# Changing an antibody against a FeoA-like protein

The target is the ferrous iron transporter FeoA-like domain-containing protein from Phycisphaerales.

Target sequence: MVATESQQVYTVGVIVTEPTRTKPIRLTQLAQGQSARLDSSSLPDIQTEELRAMGLGPECELRVCKMGEPCIIWLGSGAGGCRIALAKKLADHLHVRPC

Starting antibody Fv (heavy chain H:, light chain L:, target residues unprefixed, each chain numbered sequentially): VH: QVQLVQSGAEVKKPGSSVKVSCKASGGNYGYSFWGWVRQAPGQGLEWVGSVIPVYGDPNYARKFQGRVTITADKSSNIAYMELTSLRFEDTAVYYCARNSHKELSGGIVRAEGGLTVWGQGTTVTVSS VL: QSALTQPPSASGSPGQSVTISCTGTYNDKEYIEFVSWYQQHAGKVPKLMIFEVSKRPSGVPDRFSGSKSGNTASLTVSGLQAEDEADYYCSSENEIGIIYVFGGGTKLTVL

Predicted starting complex, target first:
């Protein structure tokens, strides 16, 4: 389930509105080749911590190498990337914001 | 430490089939990559195909499409490569090999490239 | 069949550095990003020396290094030693790490 948020920010004498952010979607909703950043995880803490230890987090761009069973994603940039295979059931518990 | 032990040498006639087995010592690695590489006498390494048992369908080099079947049984930790319609040029040592990986909690696998563990090889000789 | 092109031979004297090239003919950049190098002594099984362009497995000496520039990967062996005499193969895999292709191999001779 994905929701769009709108924000308004006020400064002295001027109204400033920020663009509406895209709603998070499930990782499994990305297409092969598409990039995104992690928004949230509903996996148990142990599994979430393991993924974060490998670099899966909001600060790291991921890219879908294969969407299927398994889902294969690539974390990082350049020649030093890391590949992770996830069962599709687990990938359904990861929400991402497309880049 | 994982070790790969392959079935013994085979002598086959043209037109027949061969099935080579590869058993890993160590736990059940259903998420493990099983690769097959061959080397004809005096020649280089040639990729045949691979499978990851939990994720199903094998991948084959185009040259072997239609003649090779690669399977693996995650419960017994044995992989197989079967090559049919054998030709003289199929004479080679056939290696099984696995990449480095780290299995994490429940269906998460960190895969690294490169074939880190190799079987001892199985010599298949095709002669009339 | 995609080809990875290696020189058939290379040589150097003990203590020198030797670089072995591996040039792809692919139009697909993903395959070039995942190059590995294997060492094979006569009568032995191959041994992984470099993966993912420049990473060394545990136990491989740091005098073995890998790099990539454009469509060419390179293996450099510095401080050349007699035991480095072997055949060397590059290989690449697609982005998902399932398919390998090998170069034709380079016979490295230590003079």
């Amino acid at each position: 389930m994905v929701a769009t948020e709108s924000q308004q920010v006020y400064t002295v004498g001027v109204i400033v509105t920020e663009p509406t952010r895209t709603k998070p979607i499930r990782l499994t909703q990305l297409a092969q080749g598409q990039s995104a950043r992690l928004d949230s995880s509903s996996l148990p803490d142990i599994q979430t911590e393991e993924l974060r230890a490998m670099g899966l987090g909001p600060e790291c761009e991921l890219r879908v190498c294969k969407m299927g069973e398994p889902c294969i994603i690539w974390l990082g940039s350049g020649a030093g990337g890391c590949r992770i295979a996830l069962a599709k059931k687990l990938a359904d518990h990861l929400h991402v914001r497309p880049c | 430490q994982v070790q790969l032990v392959q079935s013994g040498a085979e002598v086959k006639k043209p037109g027949s089939s061969v099935k080579v087995s590869c058993k890993a010592s160590g736990g059940n690695y259903g998420y493990s990559f099983w690769g097959w590489v061959r080397q004809a006498p005096g020649q280089g390494l040639e990729w045949v195909g691979s499978v990851i048992p939990v994720y199903g369908d094998p991948n084959y080099a185009r040259k072997f499409q239609g003649r090779v079947t690669i399977t693996a049984d995650k419960s017994s930790n044995i992989a197989y490569m079967e090559l049919t319609s054998l030709r003289f040029e199929d004479t080679a040592v056939y290696y099984c090999a696995r990449n480095s990986h780290k299995e994490l909690s429940g269906g998460i696998v960190r895969a690294e490239g490169g074939l880190t563990v190799w079987g001892q090889g199985t010599t298949v000789t095709v002669s009339s | 069949q995609s080809a990875l092109t290696q020189p058939p031979s290379a040589s150097g004297s003990p203590g020198q550095s030797v670089t072995i090239s591996c040039t792809g003919t692919y139009n697909d950049k993903e395959y070039i990003e995942f190059v590995s190098w294997y060492q094979q002594h006569a009568g032995k099984v191959p041994k992984l020396m470099i993966f993912e362009v420049s990473k060394r497995p545990s136990g491989v000496p740091d005098r073995f290094s890998g790099s990539k520039s454009g469509n060419t990967a390179s293996l450099t062996v510095s401080g050349l030693q007699a035991e480095d005499e072997a055949d060397y193969y590059c290989s690449s895999e697609n982005e998902i790490g399932i398919i390998y292709v090998f170069g034709g191999g380079t016979k490295l001779t230590v003079l």

All structures and binding outcomes here are computed predictions, with no affinity measurements behind them.

## Trial 1: H:G107D and L:E93Y

How do these changes affect the starting design?

Prediction: The variant is far less likely to bind, and the model cannot place it reliably. Originally, H:G107 in CDR-H3 hydrogen-bonds backbone to backbone with A87, and L:E93 in CDR-L3 forms a salt bridge with R83. Aspartate may crowd the backbone pairing, while tyrosine removes the bridging charge. Either could be responsible. The start remains the working design.

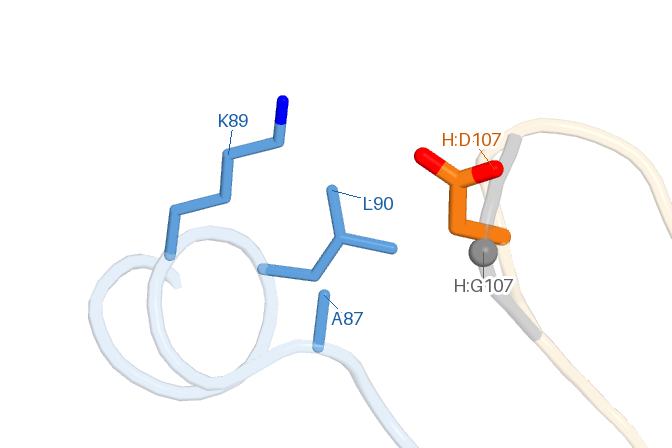
H:G107D beside A87, K89 and L90, with the old side chain gray, the new one orange and target residues blue. Dashes in these pictures mark polar contacts in a single prediction; some don't hold up in repeat predictions, and the text doesn't count them.

## Trial 2: H:Y55M and L:K55Q

What follows from changing the second CDR of each chain?

Prediction: Modelled binding is about the same, so neither change is kept. H:Y55 rests against E69 and P70, whereas methionine meets K66 and P70. L:Q55 gives up lysine's contact with G80, and L:N94 loses its hydrogen bond to R83. Neither original side chain appears essential.

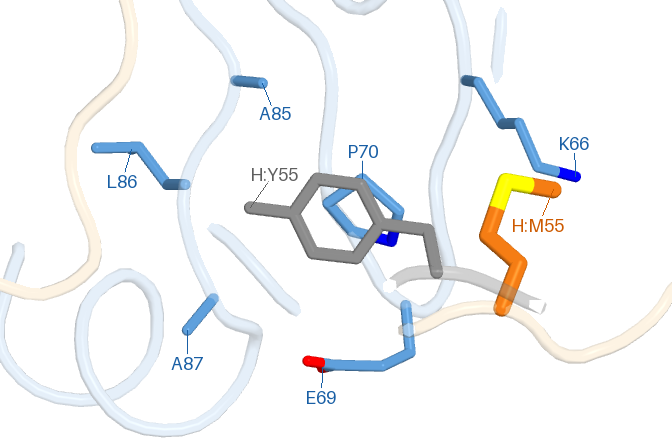
H:Y55M with K66, E69, P70, A85, L86 and A87.

## Trial 3: H:G106P

What does proline do at this CDR-H3 position?

Prediction: This variant is predicted to bind better and becomes the working design. Glycine and proline both only graze Q47 and L90, while H:L104 loses its packing with E50 and H:S105 its backbone hydrogen bond there. Contacts do not explain the gain. Proline restricts backbone motion, so it may hold the loop nearer its bound shape.

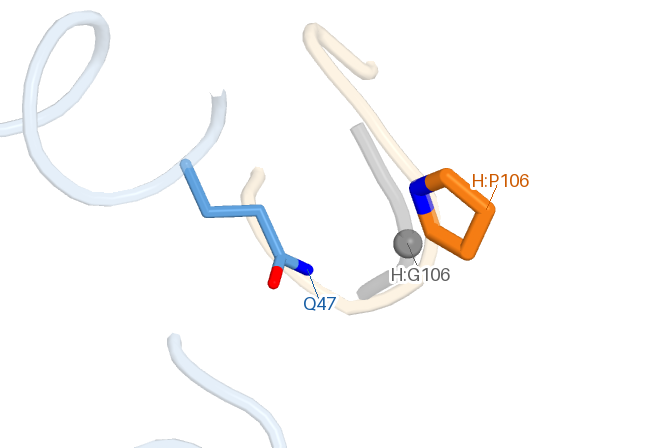
H:G106P beside Q47.

## Trial 4: H:L104E and H:I108L

How does CDR-H3 respond to an acid and a differently branched side chain?

Prediction: By the model, binding becomes far less likely, and both changes are dropped. H:I108 nestles among Q47, L51, L86 and L90; leucine retains L51 but otherwise meets M54. H:E104 still touches M54, bringing charge against a nonpolar side chain. Either poorer fit or that charge could outweigh the contacts gained at P70 and I72.

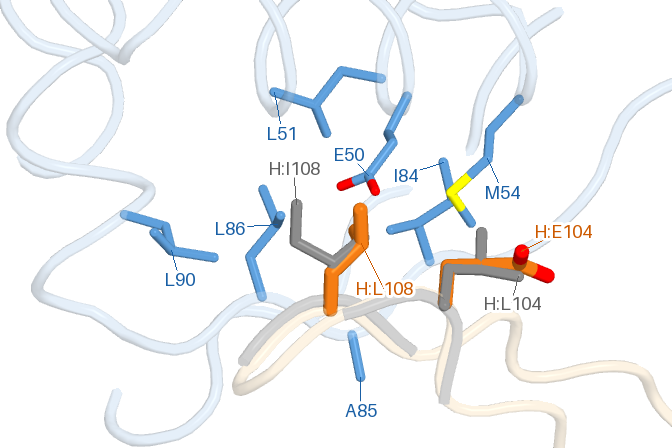
H:I108L and H:L104E with E50, L51, M54, I84, A85, L86 and L90.

## Trial 5: H:A111E, L:F34L and L:I96N

What happens when three residues around the target's strands change?

Prediction: The chance of binding holds roughly level, and the working design stands. H:E111 keeps alanine's contacts with R83 and adds a salt bridge. L:L34 retains W74 but loses R83, and L:N96 only skims C65 and R83 where isoleucine lay against C65, K66 and I72. L:E95 also loses its bridge to R63. Gains and losses may cancel.

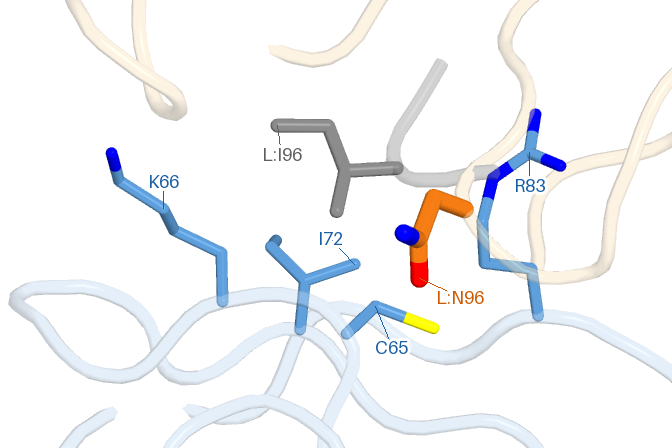
L:I96N with C65, K66, I72 and R83.

## Trial 6: H:P106R and H:G107N

How do two polar side chains fare here in CDR-H3?

Prediction: The design is predicted to bind far worse, with no dependable bound arrangement, and is set aside. Arginine removes proline's restraint near Q47 and L90. Asparagine adds bulk where glycine pairs with the A87 backbone. Either could disturb the loop.

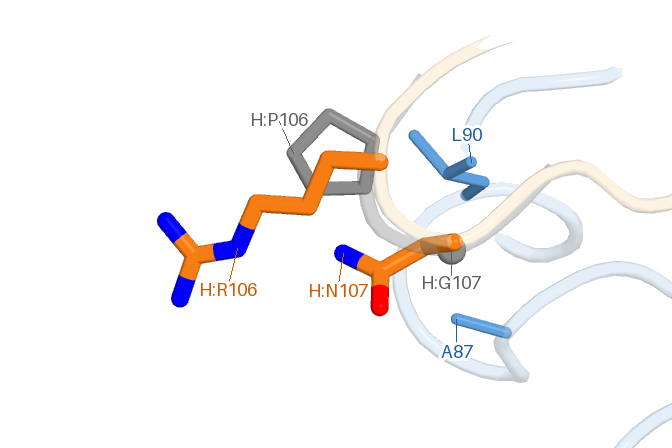
H:G107N and H:P106R beside A87 and L90.

## Trial 7: H:P106I and H:G107Q

What about isoleucine and glutamine at the same positions?

Prediction: This pair is also far less likely to bind, and is discarded. Again the model finds no reliable placement. Every replacement of H:G107 so far shares this result, suggesting that pairing with A87 needs glycine's small size or backbone freedom. Each comes with another change, however, so the cause is not isolated.

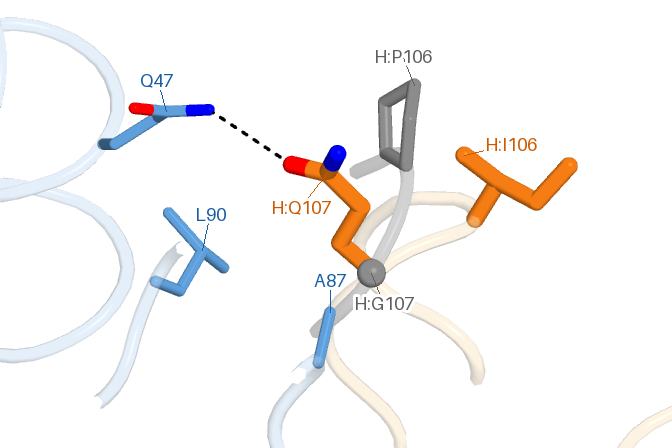
H:G107Q and H:P106I with Q47, A87 and L90.

## Trial 8: H:Y55N, H:D57E and L:I32D

What comes of these changes in CDR-H2 and CDR-L1?

Prediction: Better binding is predicted, and all three enter the working design. H:N55 exchanges tyrosine's packing against E69 and P70 for a hydrogen bond to the E69 backbone. H:E57, longer than the unengaged aspartate, reaches K66 in a salt bridge. H:Y31 gains a hydrogen bond to E69 and contact with P70, while L:32 makes no lasting contact in either form. The polar network plausibly helps, though no single change can take credit.

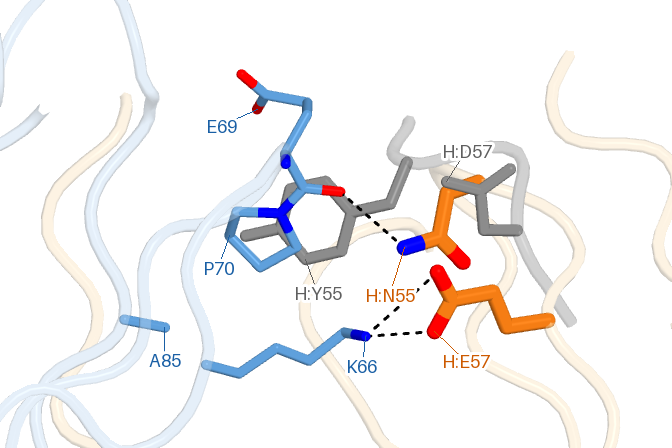
H:Y55N and H:D57E with K66, E69, P70 and A85.

## Trial 9: H:A111L and L:I96S

What if one side chain grows while another shrinks?

Prediction: The model makes this variant more likely to bind, and both changes carry forward. H:L111 preserves the backbone pairing and packing with R83 and extends to A85. L:S96 keeps C65 but releases K66 and I72, and H:I52 now meets K66. Leucine may fill space over the strand while serine makes room nearby.

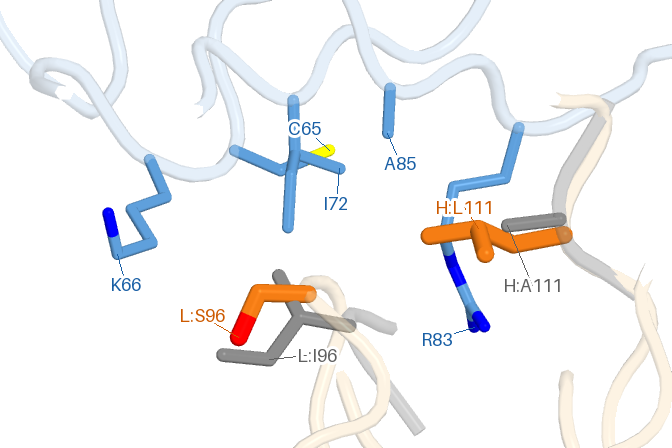
L:I96S and H:A111L with C65, K66, I72, R83 and A85.

## Trial 10: L:Y31G and L:I98L

Do these light-chain positions matter?

Prediction: Expected binding is essentially unchanged, so neither change stays. L:31 has no persistent target contact as tyrosine or glycine. L:L98 reaches K66, which isoleucine does not, but an added contact need not bring a net gain.

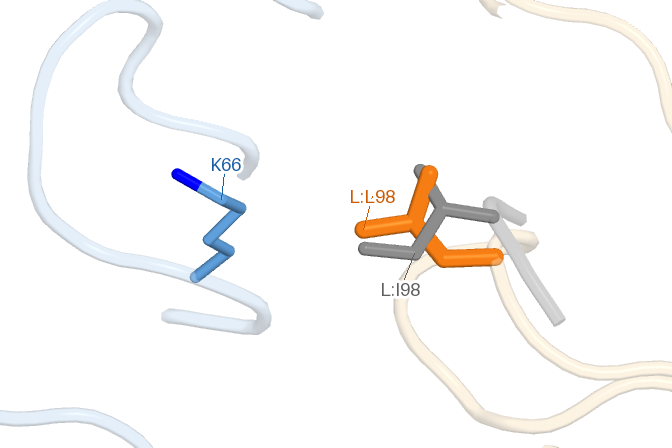
L:I98L beside K66.

## Trial 11: H:N55D, L:E95P and L:S96N

What is the effect of gaining an acid in CDR-H2 and losing one in CDR-L3?

Prediction: The variant is about as likely to bind as the working design, which stays. H:D55 still hydrogen-bonds to the E69 backbone and adds a salt bridge with K66. L:P95 loses glutamate's contacts with R63, C65 and R83, and L:N96 merely brushes Q32 and C65, where serine packed against C65. The new bridge may offset these losses, or they may matter little.

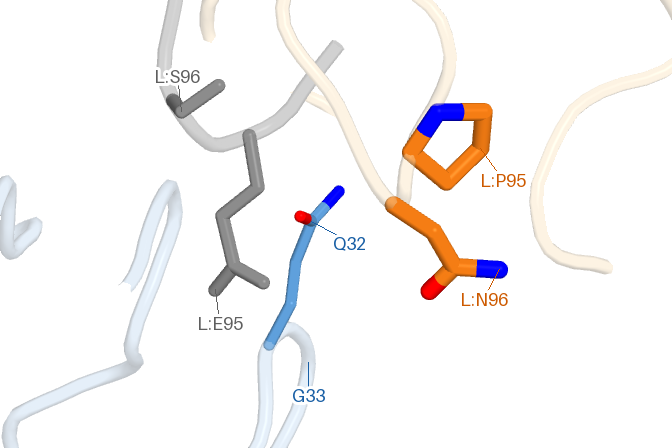
L:S96N and L:E95P with Q32 and G33, the old binder overlaid on the new pose.

## Trial 12: H:V54P, H:L104I and L:S96I

How do three nonpolar replacements compare?

Prediction: Together they are predicted to bind worse, and none is kept. H:P54 has less contact with E69 than valine, H:N55 loses its hydrogen bond there, and H:I52 leaves K66. H:I104 keeps M54 and adds E50, while L:I96 touches C65 less than serine does. A disturbed CDR-H2 is one plausible cause.

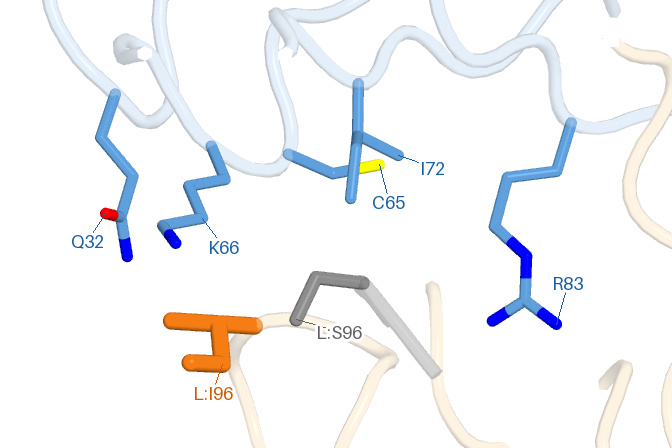
L:S96I with Q32, C65, K66, I72 and R83.

## Trial 13: L:E95P

What does this change do alone?

Prediction: The modelled chance of binding hardly moves, and glutamate stays. Proline loses the packing and salt bridge with R63 but maintains contact with C65 and a backbone hydrogen bond to R83. The R63 bridge therefore looks dispensable, perhaps because water competes well for those charges.

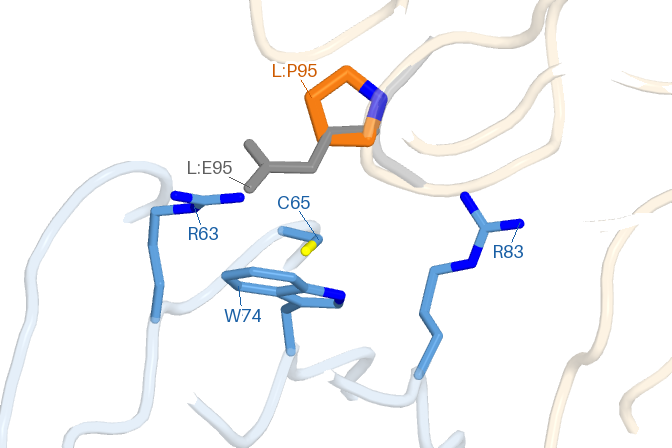
L:E95P with R63, C65, W74 and R83.

## Trial 14: H:Y31W, H:L111M and L:G97K

How does the interface take a larger ring and two longer side chains?

Prediction: Far worse binding is predicted, and the changes are dropped. H:W31 in CDR-H1 adds A85 and L86 to tyrosine's contacts with P70 and A87, but loses the hydrogen bond to E69. H:M111 keeps leucine's contacts and adds I72. L:K97 loses glycine's faint touch on R83 and puts positive charge near an arginine. The L:E95 bond to R83 and L:S96 contact with C65 also vanish. Added packing apparently cannot compensate, though the culprit is unresolved.

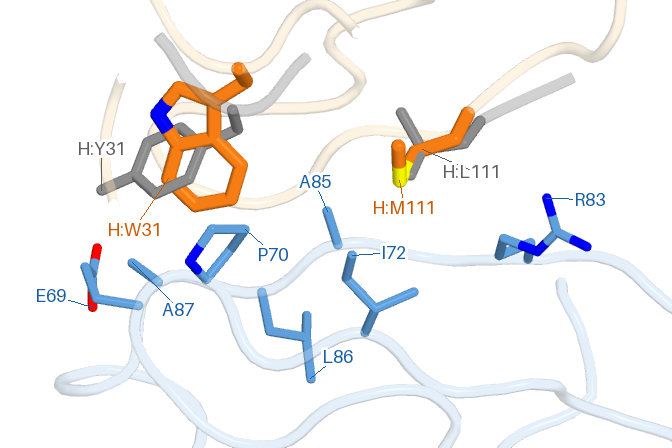
H:Y31W and H:L111M with E69, P70, I72, R83, A85, L86 and A87.

## Trial 15: H:V54A, H:E57K and H:L111A

What follows from two alanines and a charge reversal?

Prediction: This variant is less likely to bind, by the model, and the working design is retained. H:A54 scarcely reaches E69, which valine rests against. H:K57 loses the salt bridge to K66 and may repel it. H:A111 still pairs with R83 but gives up A85. These losses fit the explanations for trials 8 and 9 without separating their effects.

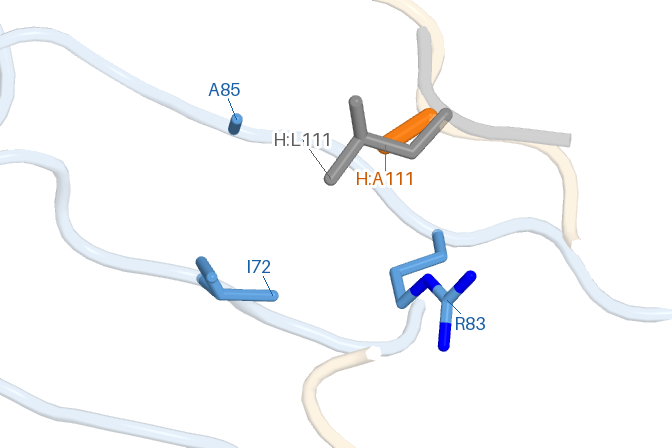
H:L111A with I72, R83 and A85.

## The final design

The best design comes from trial 9 and carries H:Y55N, H:D57E, H:G106P, H:A111L, L:I32D and L:I96S. It is predicted to bind far better than the start, with a confidently modelled interface.

Final sequences: VH: QVQLVQSGAEVKKPGSSVKVSCKASGGNYGYSFWGWVRQAPGQGLEWVGSVIPVNGEPNYARKFQGRVTITADKSSNIAYMELTSLRFEDTAVYYCARNSHKELSPGIVRLEGGLTVWGQGTTVTVSS VL: QSALTQPPSASGSPGQSVTISCTGTYNDKEYDEFVSWYQQHAGKVPKLMIFEVSKRPSGVPDRFSGSKSGNTASLTVSGLQAEDEADYYCSSENESGIIYVFGGGTKLTVL

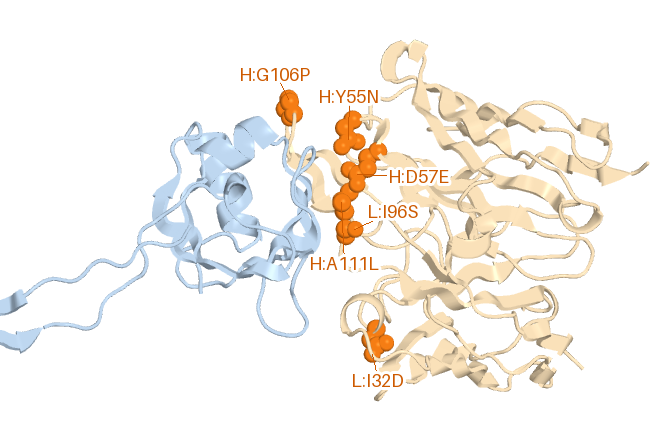
The final complex, with the target pale blue, the binder pale orange and side chains that differ from the start as orange spheres.

## What this target wants

The predictions favor a CDR-H3 whose backbone pairs with the target: H:G107 with A87, H:V109 with A85 and H:L111 with R83. They favor proline at H:106, the only gain isolated to one change. Nonpolar packing comes from H:I108 among Q47, L51, L86 and L90, H:L104 against M54, and H:L111 over A85.

Around K66, E69 and P70, the favored combination is hydrogen-bonding side chains at H:Y31 and H:N55, valine at H:54 and a long acid at H:E57. On the light chain, the best design places acidic L:E93 against R83, L:F34 against W74 and small L:S96 against C65. The bridge from L:E95 to R63 appears optional.

The predictions argue against replacing H:G107, combining an acid at H:104 with leucine at H:108, placing lysines near K66 or R83, and trading hydrogen bonds to E69 for bulk. Each warning rests on changes made together, so the individual causes remain inferences.